# Design review: a minibinder against large ribosomal subunit protein bL25

The target was large ribosomal subunit protein bL25 from Bacilli.

Target sequence: MVKMTAQKRESSNKNSALTELRGQGNVPGVVYGFKTETTPVTVTEIDLIKTLRESGRNGVIKLEIDGTTKNVVLSDYQMDALKGSFKHVDFLAINMSDELEVAAAVHLTGESVGEKEGGFVTQPNREVNIRVKPSDIPDALEVDISKLEIGETITVGDIRETVSYEILDEDDFILVSATAPRTQDEMDELESGTEENAEPEVVGSEDSKEEDKEA

Starting binder sequence: SDYFERFLSRRERREYRRKRRIMMYRRMYKMYLRQNRQMIREMEEVMLNAGQEKLYKEFLKLFDEFTNASPEDFAKFQKLYQQLRKAYREFMQ

Co-folded model of the target and the binder:
Amino acid sequence: MVKMTAQKRESSNKNSALTELRGQGNVPGVVYGFKTETTPVTVTEIDLIKTLRESGRNGVIKLEIDGTTKNVVLSDYQMDALKGSFKHVDFLAINMSDELEVAAAVHLTGESVGEKEGGFVTQPNREVNIRVKPSDIPDALEVDISKLEIGETITVGDIRETVSYEILDEDDFILVSATAPRTQDEMDELESGTEENAEPEVVGSEDSKEEDKEA
Amino acid sequence: SDYFERFLSRRERREYRRKRRIMMYRRMYKMYLRQNRQMIREMEEVMLNAGQEKLYKEFLKLFDEFTNASPEDFAKFQKLYQQLRKAYREFMQ
Repeated sequence: MVKMTAQKRESSNKNSALTELRGQGNVPGVVYGFKTETTPVTVTEIDLIKTLRESGRNGVIKLEIDGTTKNVVLSDYQMDALKGSFKHVDFLAINMSDELEVAAAVHLTGESVGEKEGGFVTQPNREVNIRVKPSDIPDALEVDISKLEIGETITVGDIRETVSYEILDEDDFILVSATAPRTQDEMDELESGTEENAEPEVVGSEDSKEEDKEA
Repeated sequence: SDYFERFLSRRERREYRRKRRIMMYRRMYKMYLRQNRQMIREMEEVMLNAGQEKLYKEFLKLFDEFTNASPEDFAKFQKLYQQLRKAYREFMQ
């Protein structure tokens, strides 16, 4: 179990208070959940990154908050797309004796028959919700696609019996799909159809300025 | 998706429908939780005065009640979510 330190932070009514905190290498967050009042906290980004590398996305963290220790998981986070740094983090305090709900990543194993035949494998849903004790949280839900053929899907219902934990999503929740490649003829037909309709249907895009905004 | 229900006894059918309803409530709870967390983040970013700070702290207390409500108790967590939305709107005024 990986340890990390957080500090309670006082609310601030100044502009840029959180920006200054982030500029100092810190990440604002909140801790809430089991026997825990919702508490704004600060962690260092270096510790957060190190912790996630060691424990993984769903790993249990022993979080020390001003001398009090809580078992938490990283419930959610927000990234600054421009800086690539953490903007906010949420920690959920958990009861180690009870099951909790987590989002488990879906990891594909094997090579599908569909891919060998030139098809494409896609994942409409990359995570599933599971209920599991904290000690049994899997790194991922592994789905074997070695027998997946073009035109077929794998759903939660297809794999529910292969795992020991409860999957909370419905049986018809699609995890993996294999689709046929488009042939050159099909691509040519789509392009011809589009071009055949290009003049009258492409647009009066300049007429879009005629919205009734002057009303 | 109700195919199995057709082959169940009356008692089994009732239990099947109850389980599906509870699964739906849990999904709604998670969606509301995510929205409430986003409201916290937004309030923290824009808070400018002591009045807003007071409302923010009141929001956090309501959020505690929401996180302690059962995801299976739809009536309770939906009511709390509506209270949280109202508090957020008041903060943003």

All structures and binding effects described here were predicted by computer, and none was measured.

## The target's Ser11 loop and the surface around Val30

The first candidate put asparagine in place of Glu53, in the binder's second helix, and its predicted recognition of the target was about equal to that of the starting design. Glu53 had rested against target Ser11 and formed a hydrogen bond with it. Asparagine kept that bond and added one to target Asn13, but the close packing was lost, as was a distant salt bridge between binder Arg27 and target Glu170. A neutral amide seemed to suit this polar loop about as well as a carboxylate. The mutation was not kept.

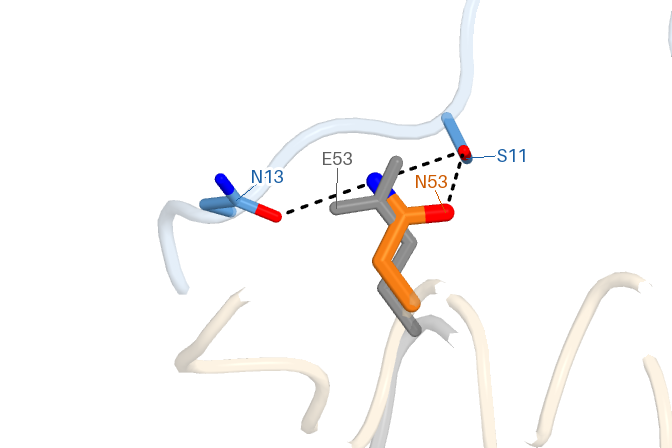
Asparagine in place of Glu53 beside target Ser11 and Asn13, with the old side chain gray, the new one orange and target residues blue. Throughout, dashed lines are the polar contacts of just the one model drawn; the text counts only contacts that most of the models share.

The next candidate combined proline in place of Glu44, in the first helix, with phenylalanine in place of Leu60, in the second. Of the two designs, the better predicted binder was the starting one, by a wide margin. Glu44 had formed a salt bridge with target Arg9, and Leu60 had lain against target Pro40. The variant could not be placed reliably on the target. Proline removes the charge and tends to break helices, while phenylalanine needs more room than leucine, so either could have been responsible.

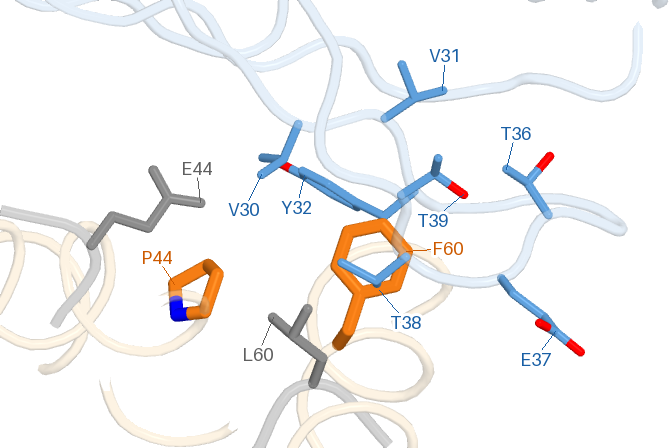
Proline in place of Glu44 and phenylalanine in place of Leu60, laid onto the earlier design's pose near target Val30, Tyr32 and Thr38.

With valine in place of Ile40, in the first helix, predicted affinity sank below that of the starting design. Ile40 had only grazed target Val30, and the variant had no dependable bound arrangement. So slight a contact does not readily explain the loss. Valine is shorter and less inclined to form a helix, so the cause may have lain partly in the binder's own fold.

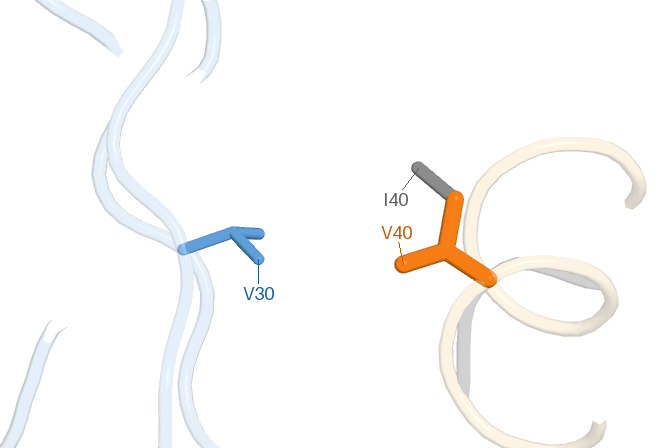
Valine in place of Ile40, near target Val30.

Leucine in place of Glu45, together with histidine in place of Leu60, was predicted to be strongly detrimental to binding relative to the starting design. From the first helix, Glu45 had met a target helix in two ways, leaning on Leu18 and pairing with Arg22. Leucine could offer only the nonpolar part of that interaction, and histidine brought a polar ring to the position facing target Pro40. The variant's placement was uncertain, and the two effects could not be separated.

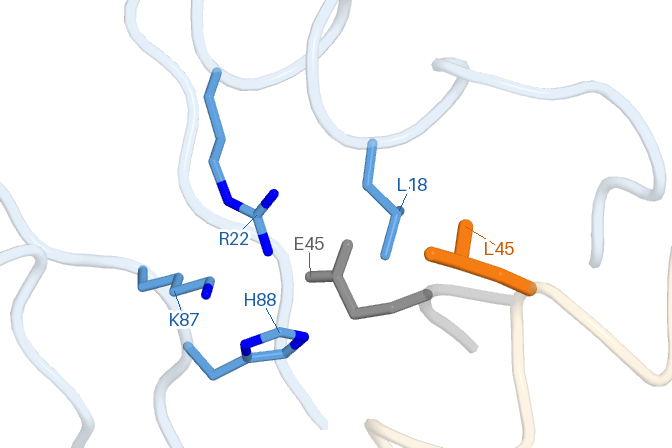
Leucine in place of Glu45, laid onto the earlier design's pose near target Leu18, Arg22, Lys87 and His88.

## The target loops bearing Thr38, Glu170 and Arg9

In the candidate with arginine in place of Met23 and asparagine in place of Asp64, predicted recognition was about level with the starting design, which stayed the best so far. Met23, in the first helix, had touched target Glu170, but arginine found no lasting partner despite its complementary charge. In the second helix, Asp64 had lain against target Glu37 and Thr38, hydrogen bonding to both the backbone and the side chain of the latter. Asparagine retained the Glu37 contact and the bond to the backbone. Unless the mutations offset each other, the lost contacts were worth little.

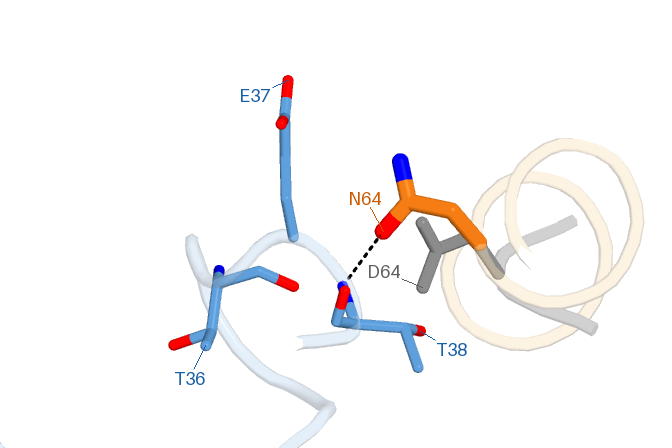
Asparagine in place of Asp64, beside target Thr36, Glu37 and Thr38.

Between the starting design and a candidate with leucine in place of Glu44, the better predicted binder was by far the starting design. Leucine cannot form the salt bridge to target Arg9, and no trustworthy bound structure emerged. Because leucine, unlike proline, is comfortable in a helix, this result pointed to a need for the carboxylate itself.

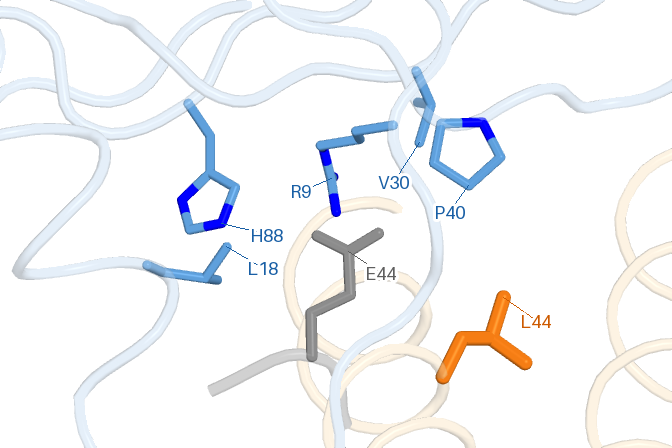
Leucine in place of Glu44, laid onto the earlier design's pose among target Arg9, Leu18, Val30, Pro40 and His88.

With lysine in place of Gly51 and glycine in place of Asp64, both in the second helix, predicted affinity rose above that of the starting design. Position 51 had no persistent contact with the target before or after. Gly64 gave up the aspartate's side-chain contacts and bonded to target Thr38 through its own backbone. Nearby, binder Leu60 gained packing and a backbone hydrogen bond with target Thr38, and binder Asn68 bonded to the backbone of target Gly33, although binder Arg37 no longer rested on target Tyr32.

Removing the side chain may have let the helix settle closer, or relieved repulsion from target Glu37. Lysine may also have steadied the helix. Neither mutation was tested alone, and both were carried forward.

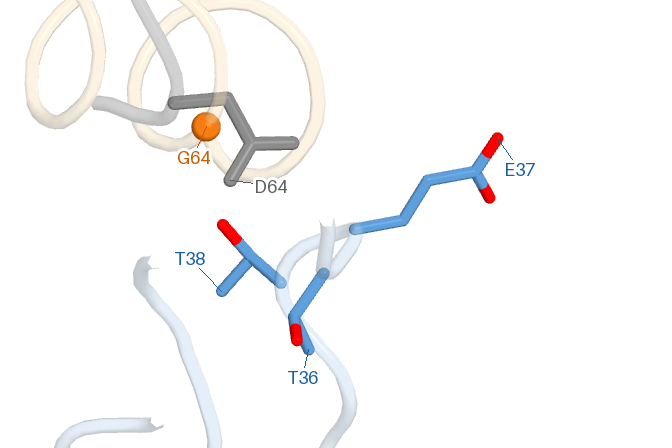
Glycine in place of Asp64, beside target Thr36, Glu37 and Thr38.

## The flanks at target Glu101 and Asn13

Glycine in place of Lys30, with tyrosine in place of Asn49, was expected to be highly detrimental to binding relative to the best design so far. In that design, Lys30 of the first helix formed a salt bridge with target Glu101, while Asn49, in the loop after that helix, only brushed target Asn13. The variant could not be positioned with confidence. Glycine removed a charge pair and probably loosened the helix, though the bulky tyrosine may also have contributed.

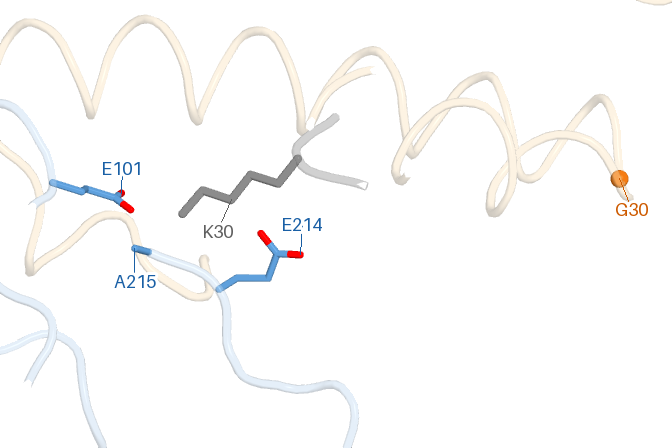
Glycine in place of Lys30, laid onto the earlier design's pose near target Glu101, Glu214 and Ala215.

In the candidate with arginine in place of Leu48 and leucine in place of Phe63, computed recognition was far poorer than in the best design so far. Leu48, in the same binder loop, had made glancing contact with target Asn13 and Asn15. Phe63, in the second helix, had sat against target Tyr32 and Thr38. Losing that aromatic packing was a plausible cause, but with two mutations and no reliable complex it remained a guess.

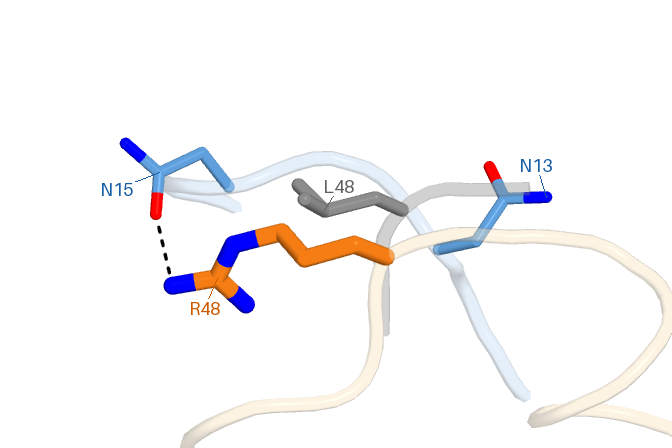
Arginine in place of Leu48, near target Asn13 and Asn15.

## The target's Tyr32 and Pro40 patch

Another candidate put valine in place of Thr67, in the second helix. Of this variant and the best design so far, the variant was much the better predicted binder, and it was carried forward. Both side chains lay against target Tyr32. Valine has nearly the shape of threonine but carries a methyl instead of the hydroxyl, which probably avoided burying a polar group against the ring. Elsewhere, binder Glu44 gained a hydrogen bond to target His88, and binder Asn68 settled against target Gly33. Binder Arg37, Met47 and Phe63 lost their contacts with target Ser75, Asn13 and Thr38, respectively.

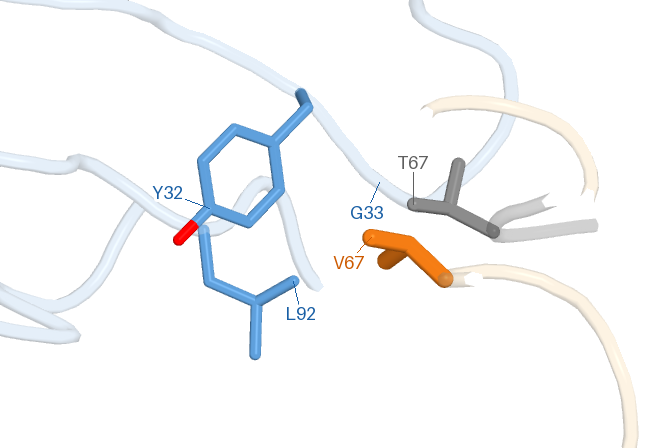
Valine in place of Thr67, among target Tyr32, Gly33 and Leu92.

With alanine in place of Val67, modelled affinity fell below that of the best design so far. Alanine still reached target Tyr32, but its single methyl presumably covered less of the ring. Taken with the threonine comparison, this suggested that the site rewarded both nonpolar character and sufficient bulk. Valine stayed.

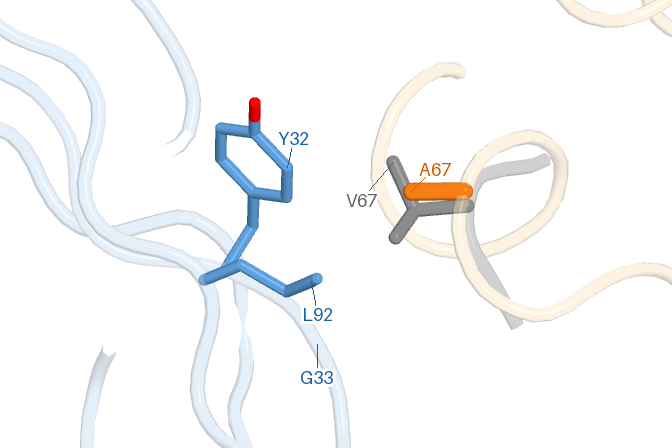
Alanine in place of Val67, among target Tyr32, Gly33 and Leu92.

Tyrosine in place of Leu60 was predicted to be severely detrimental to binding relative to the best design so far. Leucine had fitted against target Thr38 and Pro40, and tyrosine extended this to Val30 and Thr39, but the backbone hydrogen bond to Thr38 disappeared. Binder Glu53 also lost its hold on target Ser11, and binder Glu44 its bond to target His88. New contacts from binder Arg37 to target Ser75, and from binder Met47 to target Ser12 and Asn13, did not compensate. The large ring probably shifted the helix out of its preferred position.

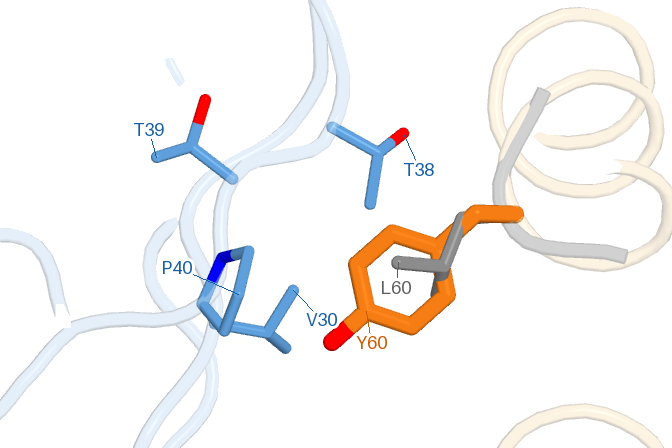
Tyrosine in place of Leu60, against target Val30, Thr38, Thr39 and Pro40.

## The target strands bearing Asp76 and Asp90

In the candidate with aspartate in place of Arg37 and tryptophan in place of Phe63, predicted recognition was much poorer than in the best design so far. From the first helix, Arg37 had lain across target Asp76 and Asp90, forming a salt bridge with Asp76. Aspartate set a negative charge beside both. Binder Arg41 lost its salt bridge to target Asp90 and traded a hydrogen bond with His88 for one with Gln78, while binder Met23 left target Glu170. Tryptophan kept contact with target Tyr32 and added Thr38. Charge repulsion was the likelier cause, though it was not isolated.

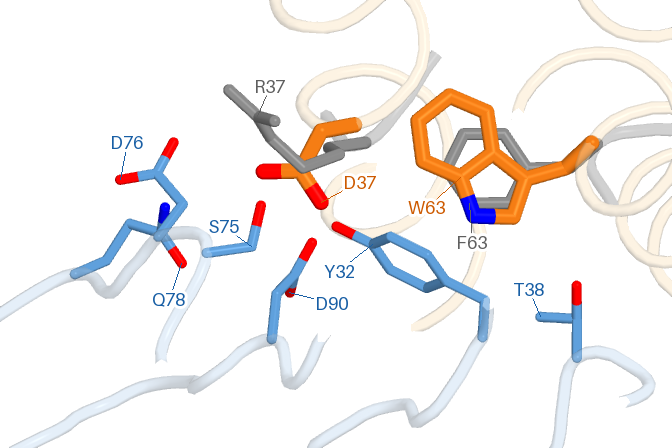
Aspartate in place of Arg37 and tryptophan in place of Phe63, with target Tyr32, Thr38, Asp76 and Asp90.

The next candidate carried glutamate in place of Met23 and asparagine in place of Arg41, both in the first helix. Of the two designs, the best so far remained the better predicted binder by a large margin. Arg41 had formed salt bridges with target Asp76 and Asp90 while contacting Gln78 and His88. The shorter, neutral asparagine bonded to Gln78 and touched His88, but lost both bridges. Glu23 did not keep methionine's contact with target Glu170, and binder Asn68 lost its packing against target Gly33. Since position 23 had earlier lost its contact without evident cost, the missing bridges were the stronger suspect, although glutamate's charge could also have hurt.

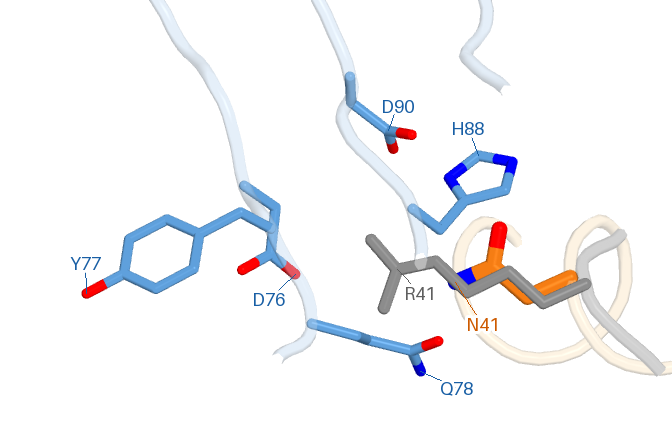
Asparagine in place of Arg41, near target Asp76, Gln78, His88 and Asp90.

## The periphery and target Arg131

With tyrosine in place of Pro71, in the loop after the second helix, predicted affinity climbed above that of the best design so far. Proline had made no sustained contact with the target. Tyrosine lay against target Glu101 and formed hydrogen bonds with both it and Arg131, and binder Arg26 no longer sat close to the like charge of target Arg131. A long ring tipped with a hydroxyl, able to donate and accept hydrogen bonds, appeared well suited to this oppositely charged pair. The mutation was carried forward.

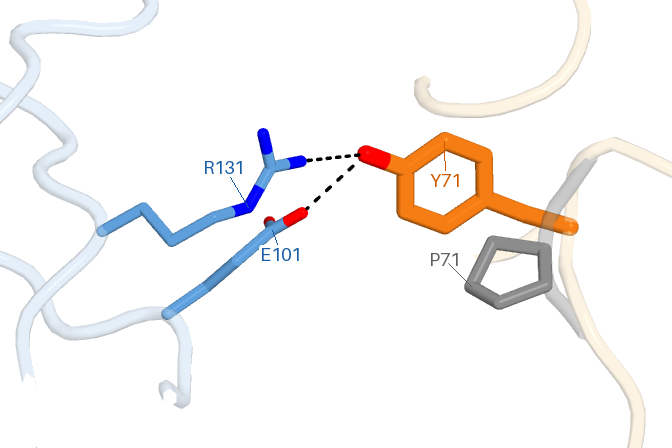
Tyrosine in place of Pro71, beside target Glu101 and Arg131.

Arginine in place of Lys19, in the first helix, was predicted to be roughly neutral for binding relative to the best design so far. Neither side chain engaged the target consistently, and the charge was unchanged, which probably explained the lack of effect. Lysine was retained.

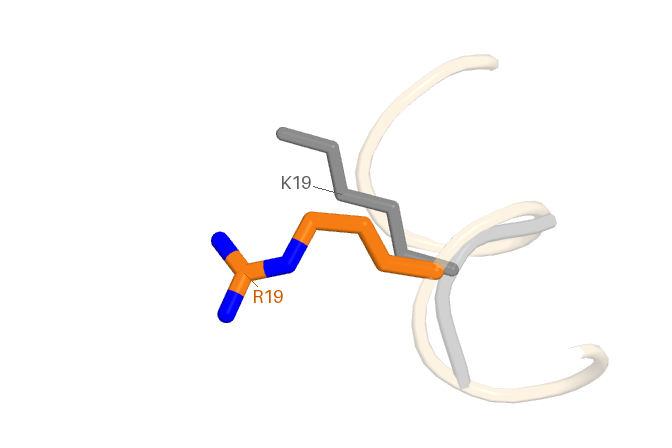
Arginine in place of Lys19, with no target residue near enough to be drawn.

## The whole interface

The best design overall carried lysine in place of Gly51, glycine in place of Asp64, valine in place of Thr67 and tyrosine in place of Pro71. Its predicted binding was far better than that of the starting design, and its interface was modelled with confidence.

Final binder sequence: SDYFERFLSRRERREYRRKRRIMMYRRMYKMYLRQNRQMIREMEEVMLNAKQEKLYKEFLKLFGEFVNASYEDFAKFQKLYQQLRKAYREFMQ

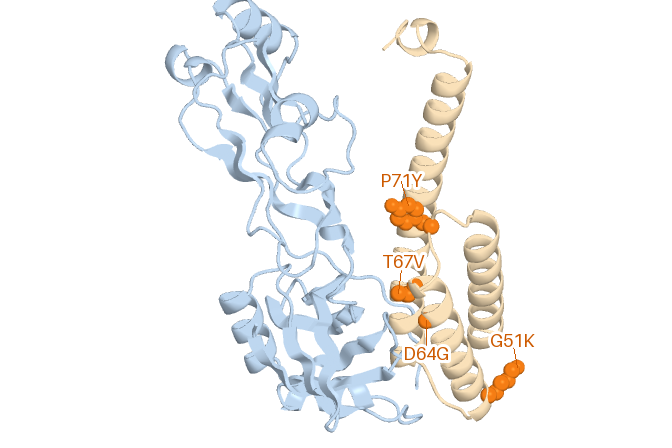
The whole final complex, with the target pale blue, the binder pale orange and the side chains that differ from the start as orange spheres.

Along the binder's first helix, the predictions favored matched charges: Arg37 and Arg41 at the target's Asp76 and Asp90 patch, Arg26 and Lys30 at target Glu101, and Glu44 and Glu45 at target Arg9 and Arg22, respectively. Of these binder residues, only Glu44 was tested alone. Isoleucine was preferred to valine at position 40.

Along the second helix, they favored a close, largely nonpolar fit: Leu60 against target Thr38 and Pro40, Phe63 and Val67 against target Tyr32, and glycine at position 64 together with lysine at 51. Beyond it, they favored tyrosine at position 71, reaching target Glu101 and Arg131. Binder positions 19 and 53 tolerated conservative changes.

The predictions argued against removing or reversing the first helix's charges at positions 30, 37, 41, 44 and 45, placing a ring at position 60, or leaving a polar or undersized side chain at position 67.